The target was a head-tail adaptor protein from Microbacteriaceae.

Target sequence: MTARYEPIVIRRAVEVFNPDGDPVGTDWADHLTLSGKFAPSNPSEALEVGKNTVITGGTVYARDLPARPDITSNDRARVRGVEYPIDGEVGAWLRQSTWAVQFAIKAAI

Starting nanobody binder, numbered sequentially: QLQLVESGGGLVQAGGSMRLSCAASRNIEYLEVGWHRQAPGKQRELVAKIILSSPQYADSVKGRFTISRDNTKNTVYLQMNSLKVEDTAVYYCAAYDFDDDEEYWGQGTQVTVSS

A model of the two together, with the target as the first chain:
């Protein structure tokens, strides 16, 4: 129910090129870090912290961002060492004088 | 402060359809909103919830129920199709604000599915 703010790293795909300039694959790089709340959709998954539990979904919320966060639905979120795809729309809005962001995640891989 | 008021419940025959509405007293666009239900003698369970445009459903209702919202009317809907007797319960509208960690609940509306 109540979640503490914790580091959530947004990961972004970058294209990898050979010396001839041809694309040869995709790598993932740290794009930005949020101080965010993470609420798994199944509370029992949260109780298994430290067992590499597969989470089937959840919500990330962050606030007090100085600028509109550059986060897209094609990014991933790393939470407690595990990367999850972002599921659907990334909501970002101006809350008084700072930005807030909210999005869902879905099961890893 | 957020008030939630459910409507649309009642008696329906199995196989029938019903739409629940939940009117909110203020804008709910960036809240997690949803529906829970409680059958007699059972614990309250999640039925459906939606954050932005991303819905989630309990396995028991997938394909039969659809959650939606109209942010211009501050209203959340639950369309229930192909109703079964086991869907009989009090249905509660709920909202959660991650910013405040505040939960808001409606009074509930009875849905009774007769065979």

All structures and effects on binding described here were computed, not measured.

## Mutant 1

E32D+L52F changed the binder's E32 in CDR1, hydrogen-bonded to target T59, and L52 in CDR2, which lay against target E89 and G91. Predicted binding improved over the start, and this mutant became the template. D32 bonded to both target T59 and Q102, while F52 added target V90. A shorter acid and a broader ring probably fitted more closely, though neither was tested alone.

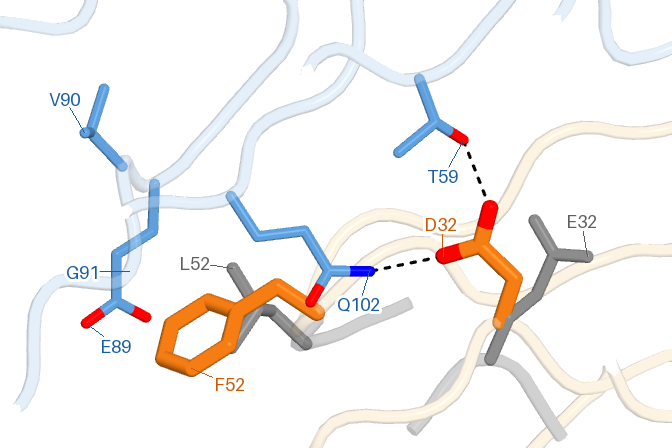
E32D+L52F near target T59, V90 and Q102, with old side chains gray, new ones orange and target residues blue. These views use one predicted model apiece and draw its polar contacts as dashes; the text counts only contacts that most of the models share.

## Mutant 2

In Y30K+I51L+F52R+D99E, the first three old residues had touched target W93, F103 and V90, respectively, and D99 had paired with target R63 and R95. The computed verdict was greatly reduced binding. No reliable complex emerged, perhaps because charged side chains replaced two packing rings.

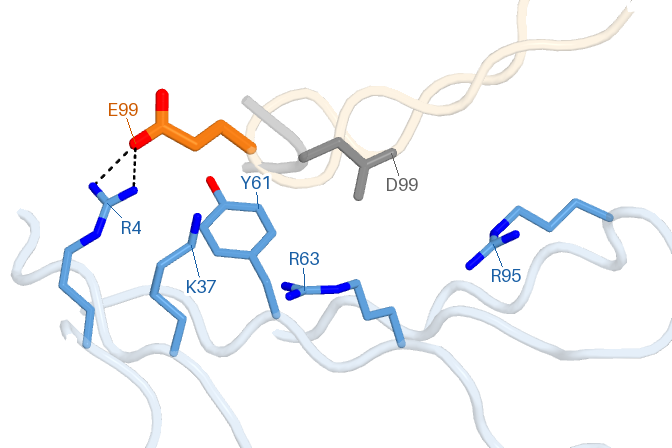
D99E near target Y61, R63 and R95.

## Mutant 3

S54H+D101Q replaced a CDR2 serine bonded to the backbone of target D87 and a CDR3 acid paired with target K37. The edits were predicted to make a far looser binder. Its placement was uncertain; crowding by histidine or loss of the salt bridge could have been responsible.

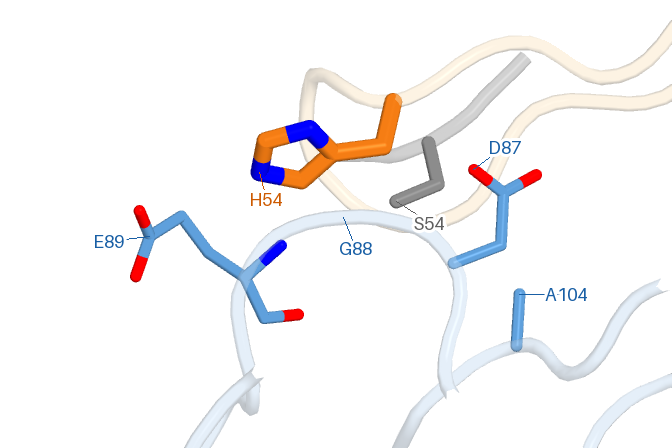
S54H beside target D87, G88 and E89.

## Mutant 4

Y30D+S53N altered the ring resting on target W93 and a serine bonded to target E89. Modelled binding was sharply diminished. No convincing pose was found, but aspartate seemed a poor partner for an indole ring.

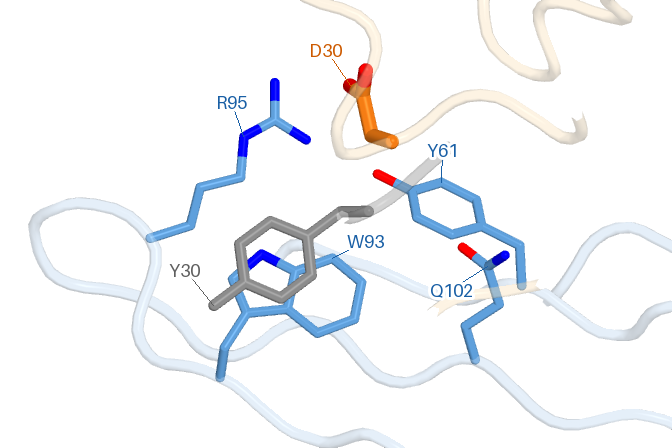
Y30D near target W93 and R95.

## Mutant 5

I51N+D101T changed a CDR2 residue nestled against target G58, T59, F103 and A104, along with the partner of target K37. Predicted binding weakened greatly relative to the template. The binder found no clear position, plausibly because it gave up nonpolar packing and a charge pair together.

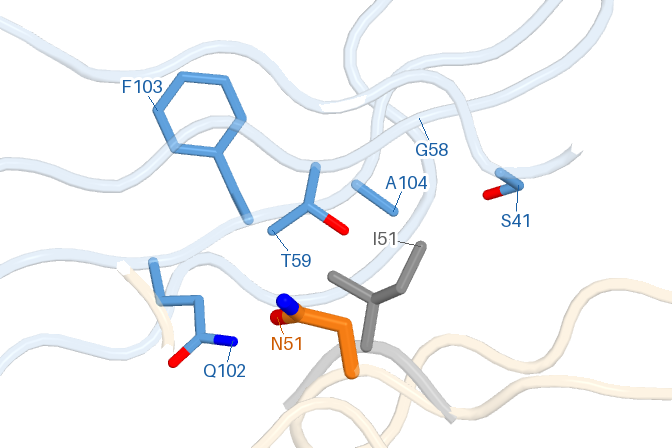
I51N, laid onto the template's pose, near target T59, F103 and A104.

## Mutant 6

Q56Y replaced a CDR2 glutamine that bonded to target S41 and D87 and the backbone of G58 and I105. The prediction was improved binding, and the edit joined the template. Y56 lay across target S41, T56 and G57 and hydrogen-bonded to T56. Covering these small residues with a ring apparently outweighed the lost hydrogen bonds.

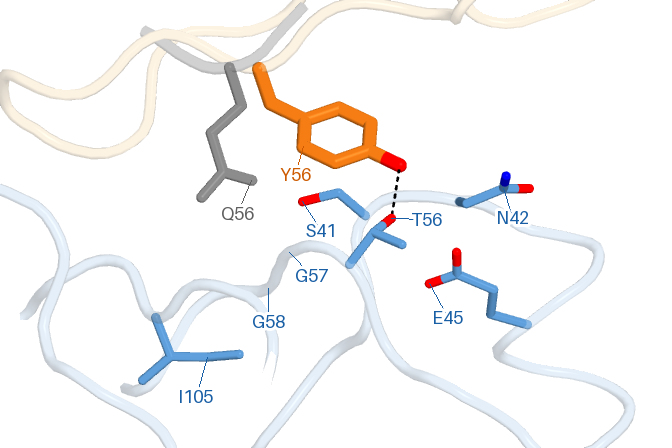
Q56Y beside target S41, T56 and G57.

## Mutant 7

F52Y added a hydroxyl to the ring lying on target E89, V90 and G91. The binder was expected to be much looser. Y52 kept those neighbours, but binder I51 lost its packing with target F103, and Y56 with target T56 and G57. Accommodating the hydroxyl may have disturbed the rest of CDR2.

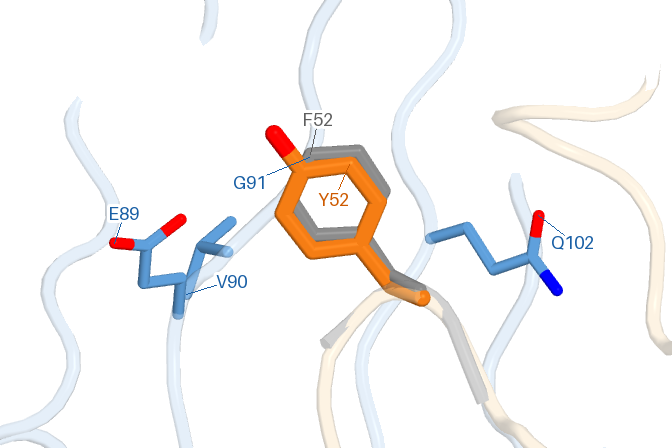
F52Y against target E89, V90 and G91.

## Mutant 8

I51T put a smaller, polar residue where isoleucine had touched target T59, F103 and A104. Computed binding was greatly diminished. T51 only grazed target T59 and A104, suggesting that it left the space underfilled in this template.

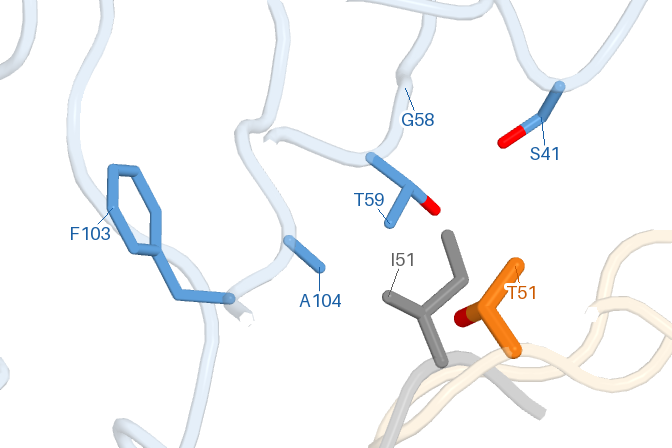
I51T near target T59, F103 and A104.

## Mutant 9

D32N+F52V neutralized the acid bonded to target T59 and Q102 and removed the ring over target E89 to G91. Predicted binding weakened. The binder shifted, N32 lost target Q102 and V52 lost target V90. Both contacts had arrived with mutant 1, so either loss could have mattered.

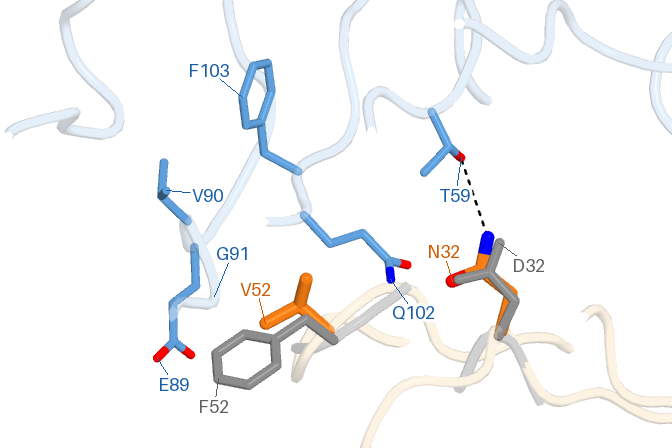
D32N+F52V near target T59, V90 and Q102.

## Mutant 10

Y30S+I51T+S53K+D99E changed the binder's contacts with target W93, the T59/F103/A104 patch, the E89 backbone and the R63/R95 pair, respectively. The modelled verdict was improved binding, and all four edits entered the template.

S30 kept target W93 and bonded to R95 and, through its own backbone, Q102. T51 retained the packing and bonded to target T59. K53 formed a salt bridge with target E89, E99 held both target arginines, and binder F52 now reached target W93. The added polar pairings probably helped, though no edit could be credited separately. Since I51T alone had fared badly, its effect seemed to depend on its neighbours.

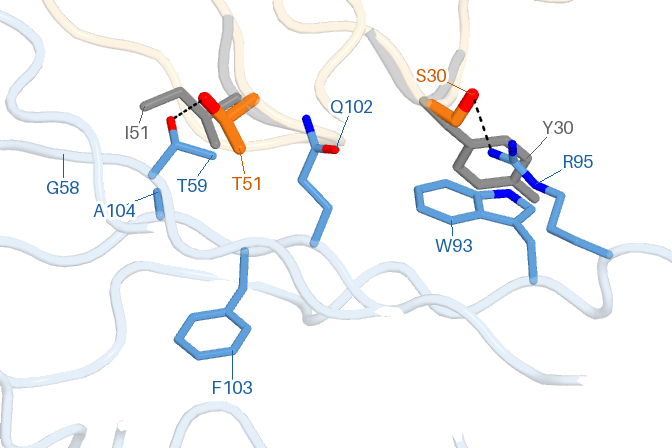
Y30S+I51T near target T59, W93, R95 and F103.

## Mutant 11

S30D placed an acid where serine had contacted target W93, R95 and Q102. The edit was predicted to loosen binding greatly. No dependable pose remained, despite the prospect of pairing with target R95. As in mutant 4, burying a carboxylate beside target W93 may have been too costly.

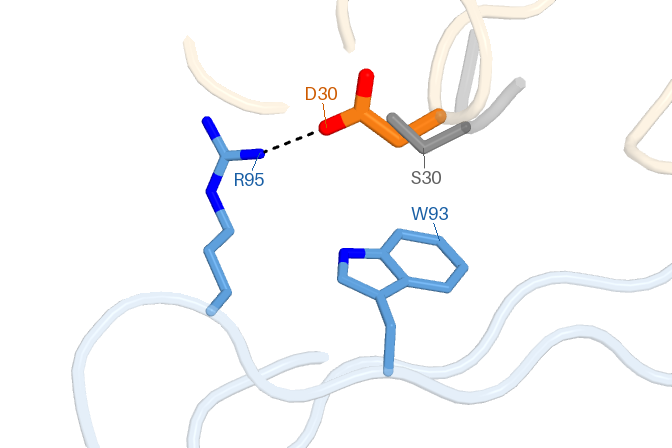
S30D beside target W93 and R95.

## Mutant 12

S30Y+Y56Q+Y96F+E99D restored three starting residues, at positions facing target W93, T56 and the arginine pair, and removed the hydroxyl of Y96, a residue bonded to the backbone of target M1. Modelled binding was diminished. D99 kept its salt bridges, but Y30 lacked the bond to target R95, Q56 lost target T56, and F96 scarcely reached target M1. Any of these losses could have contributed.

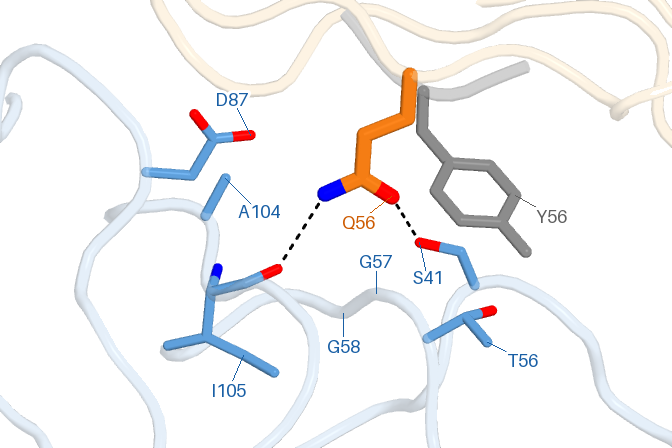
Y56Q near target S41, T56, G57 and I105.

## Mutant 13

S30N+L31N+K49Y+F98W spanned all three loops. S30 had touched target W93, L31 had brushed target Q102, K49 had bonded to target S41 and T59, and F98 had sat against target K37, A39, T59 and Y61. Predicted binding weakened severely. No trustworthy complex formed, possibly because the larger rings did not fit.

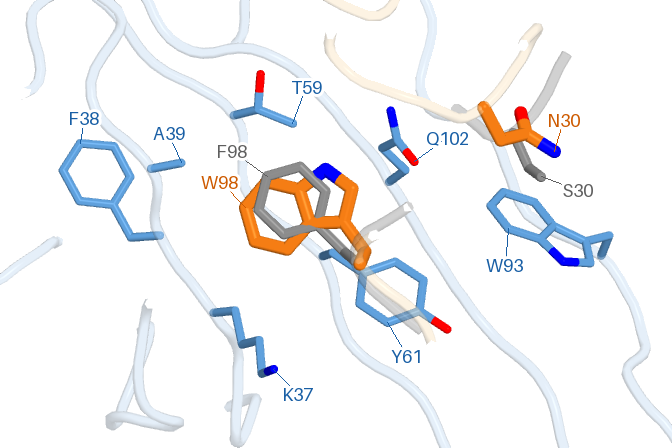
S30N+F98W near target K37, Y61 and W93.

## Mutant 14

F52L+K53S removed the ring spanning target E89, V90, G91 and W93, and the lysine paired with E89. The computed verdict was much reduced binding. The pose became uncertain, although both residues had served in the starting binder. The remodelled loop may have come to rely on the ring, the charge or both.

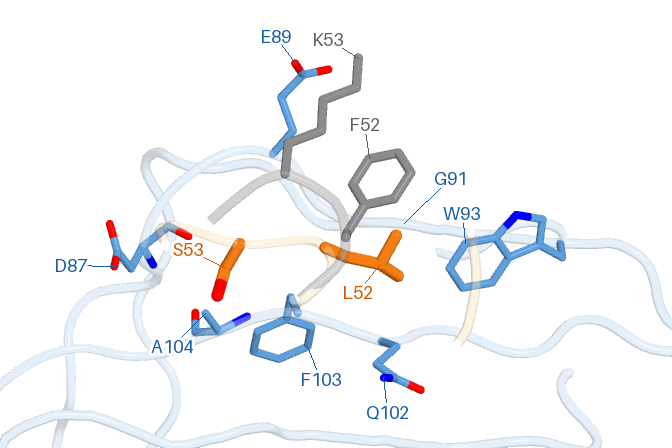
F52L+K53S, laid onto the template's pose, near target E89, G91 and W93.

## Mutant 15

T51I+S54D+Y56L+Y96L replaced hydroxyl-bearing residues bonded to target T59, D87, T56 and M1, respectively. A looser binder was predicted. It adopted a different pose, with I51, D54 and L56 along target L32 to S35 and L96 on target Y5. Lost hydrogen bonds, or repulsion between binder D54 and target D87, may have disfavored the original site.

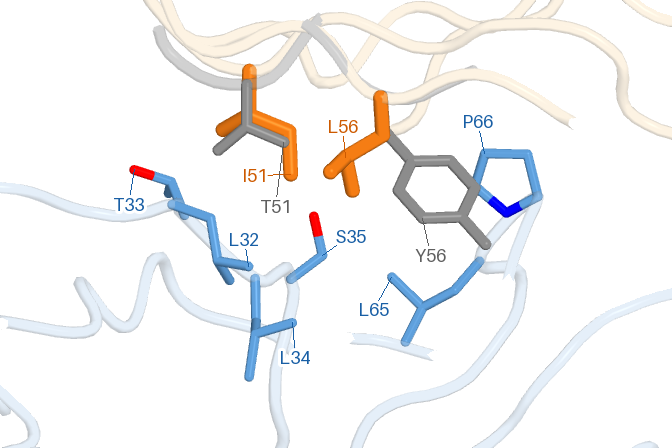
T51I+Y56L near target L32, L34 and P66, with the template laid onto the new pose.

## Mutant 16

K49S+F98I shortened the lysine bonded to target S41 and T59 and removed the CDR3 ring beside target A39 and Y61. Expected binding was greatly diminished. The complex could not be placed reliably; the smaller side chains probably fell short of their partners.

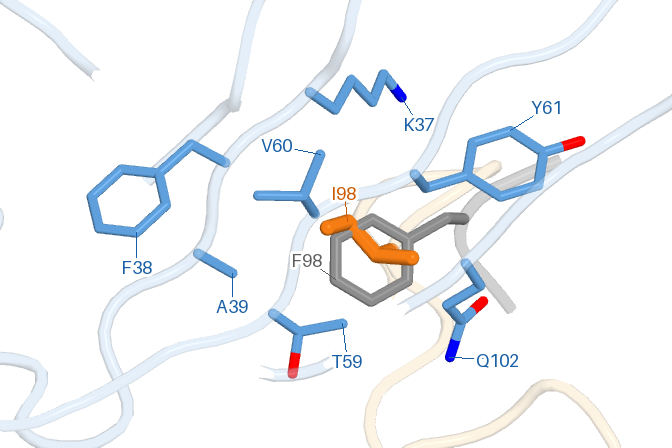
F98I near target K37, A39, T59 and Y61.

## Mutant 17

K49T+K53Y+S54H+Y56T altered CDR2 residues that had engaged target S41, E89, D87 and T56, respectively. Predicted binding fell far below the template's. With no credible pose and so many contacts changed together, the cause remained unresolved.

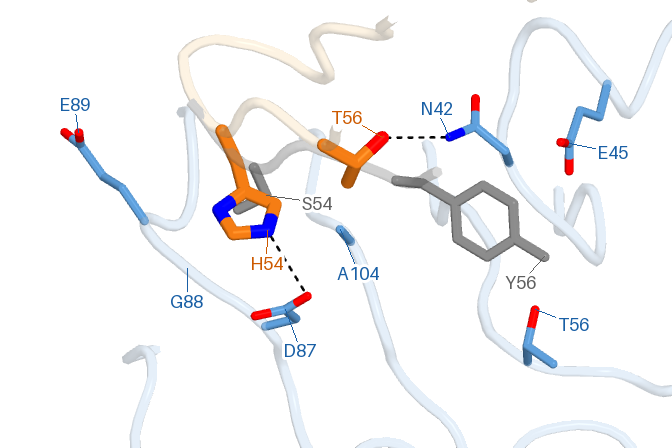
S54H+Y56T near target T56, D87 and E89.

## What the predictions favored

The best design was mutant 10, which carried Y30S+E32D+I51T+L52F+S53K+Q56Y+D99E. It had a confidently modelled interface and was predicted to bind far better than the start.

Final sequence: QLQLVESGGGLVQAGGSMRLSCAASRNIESLDVGWHRQAPGKQRELVAKITFKSPYYADSVKGRFTISRDNTKNTVYLQMNSLKVEDTAVYYCAAYDFEDDEEYWGQGTQVTVSS

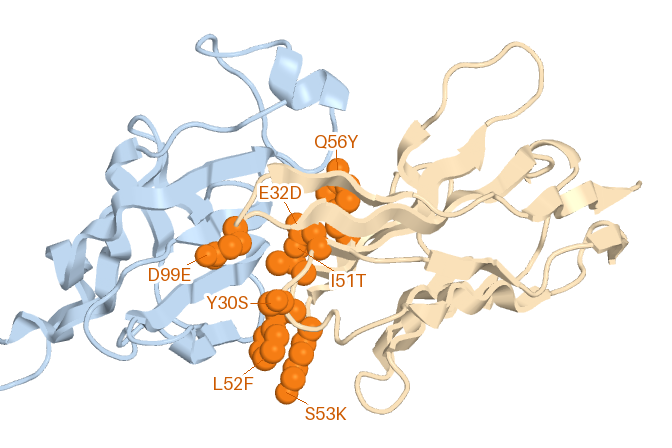
The final complex, with the target pale blue, the binder pale orange and side chains that differ from the start as orange spheres.

In the binder's CDR2, the predictions favored phenylalanine at 52 over target E89 to G91 and tyrosine at 56 over target S41, T56 and G57, both supported by single edits. Position 51 needed to stay packed against target F103 and A104, which threonine managed only alongside other edits.

Evidence from combined edits was less direct. It favored hydrogen-bonding side chains at binder 30, 32, 49, 54 and 96, phenylalanine at 98, and complementary charges: K53 for target E89, an acid at 99 for target R63 and R95, and D101 for target K37.

The predictions disfavored aspartate at binder 30 and tyrosine at 52 and, less certainly, histidine at 54, removal of the ring at 52, and replacement of K49, F98 or D101.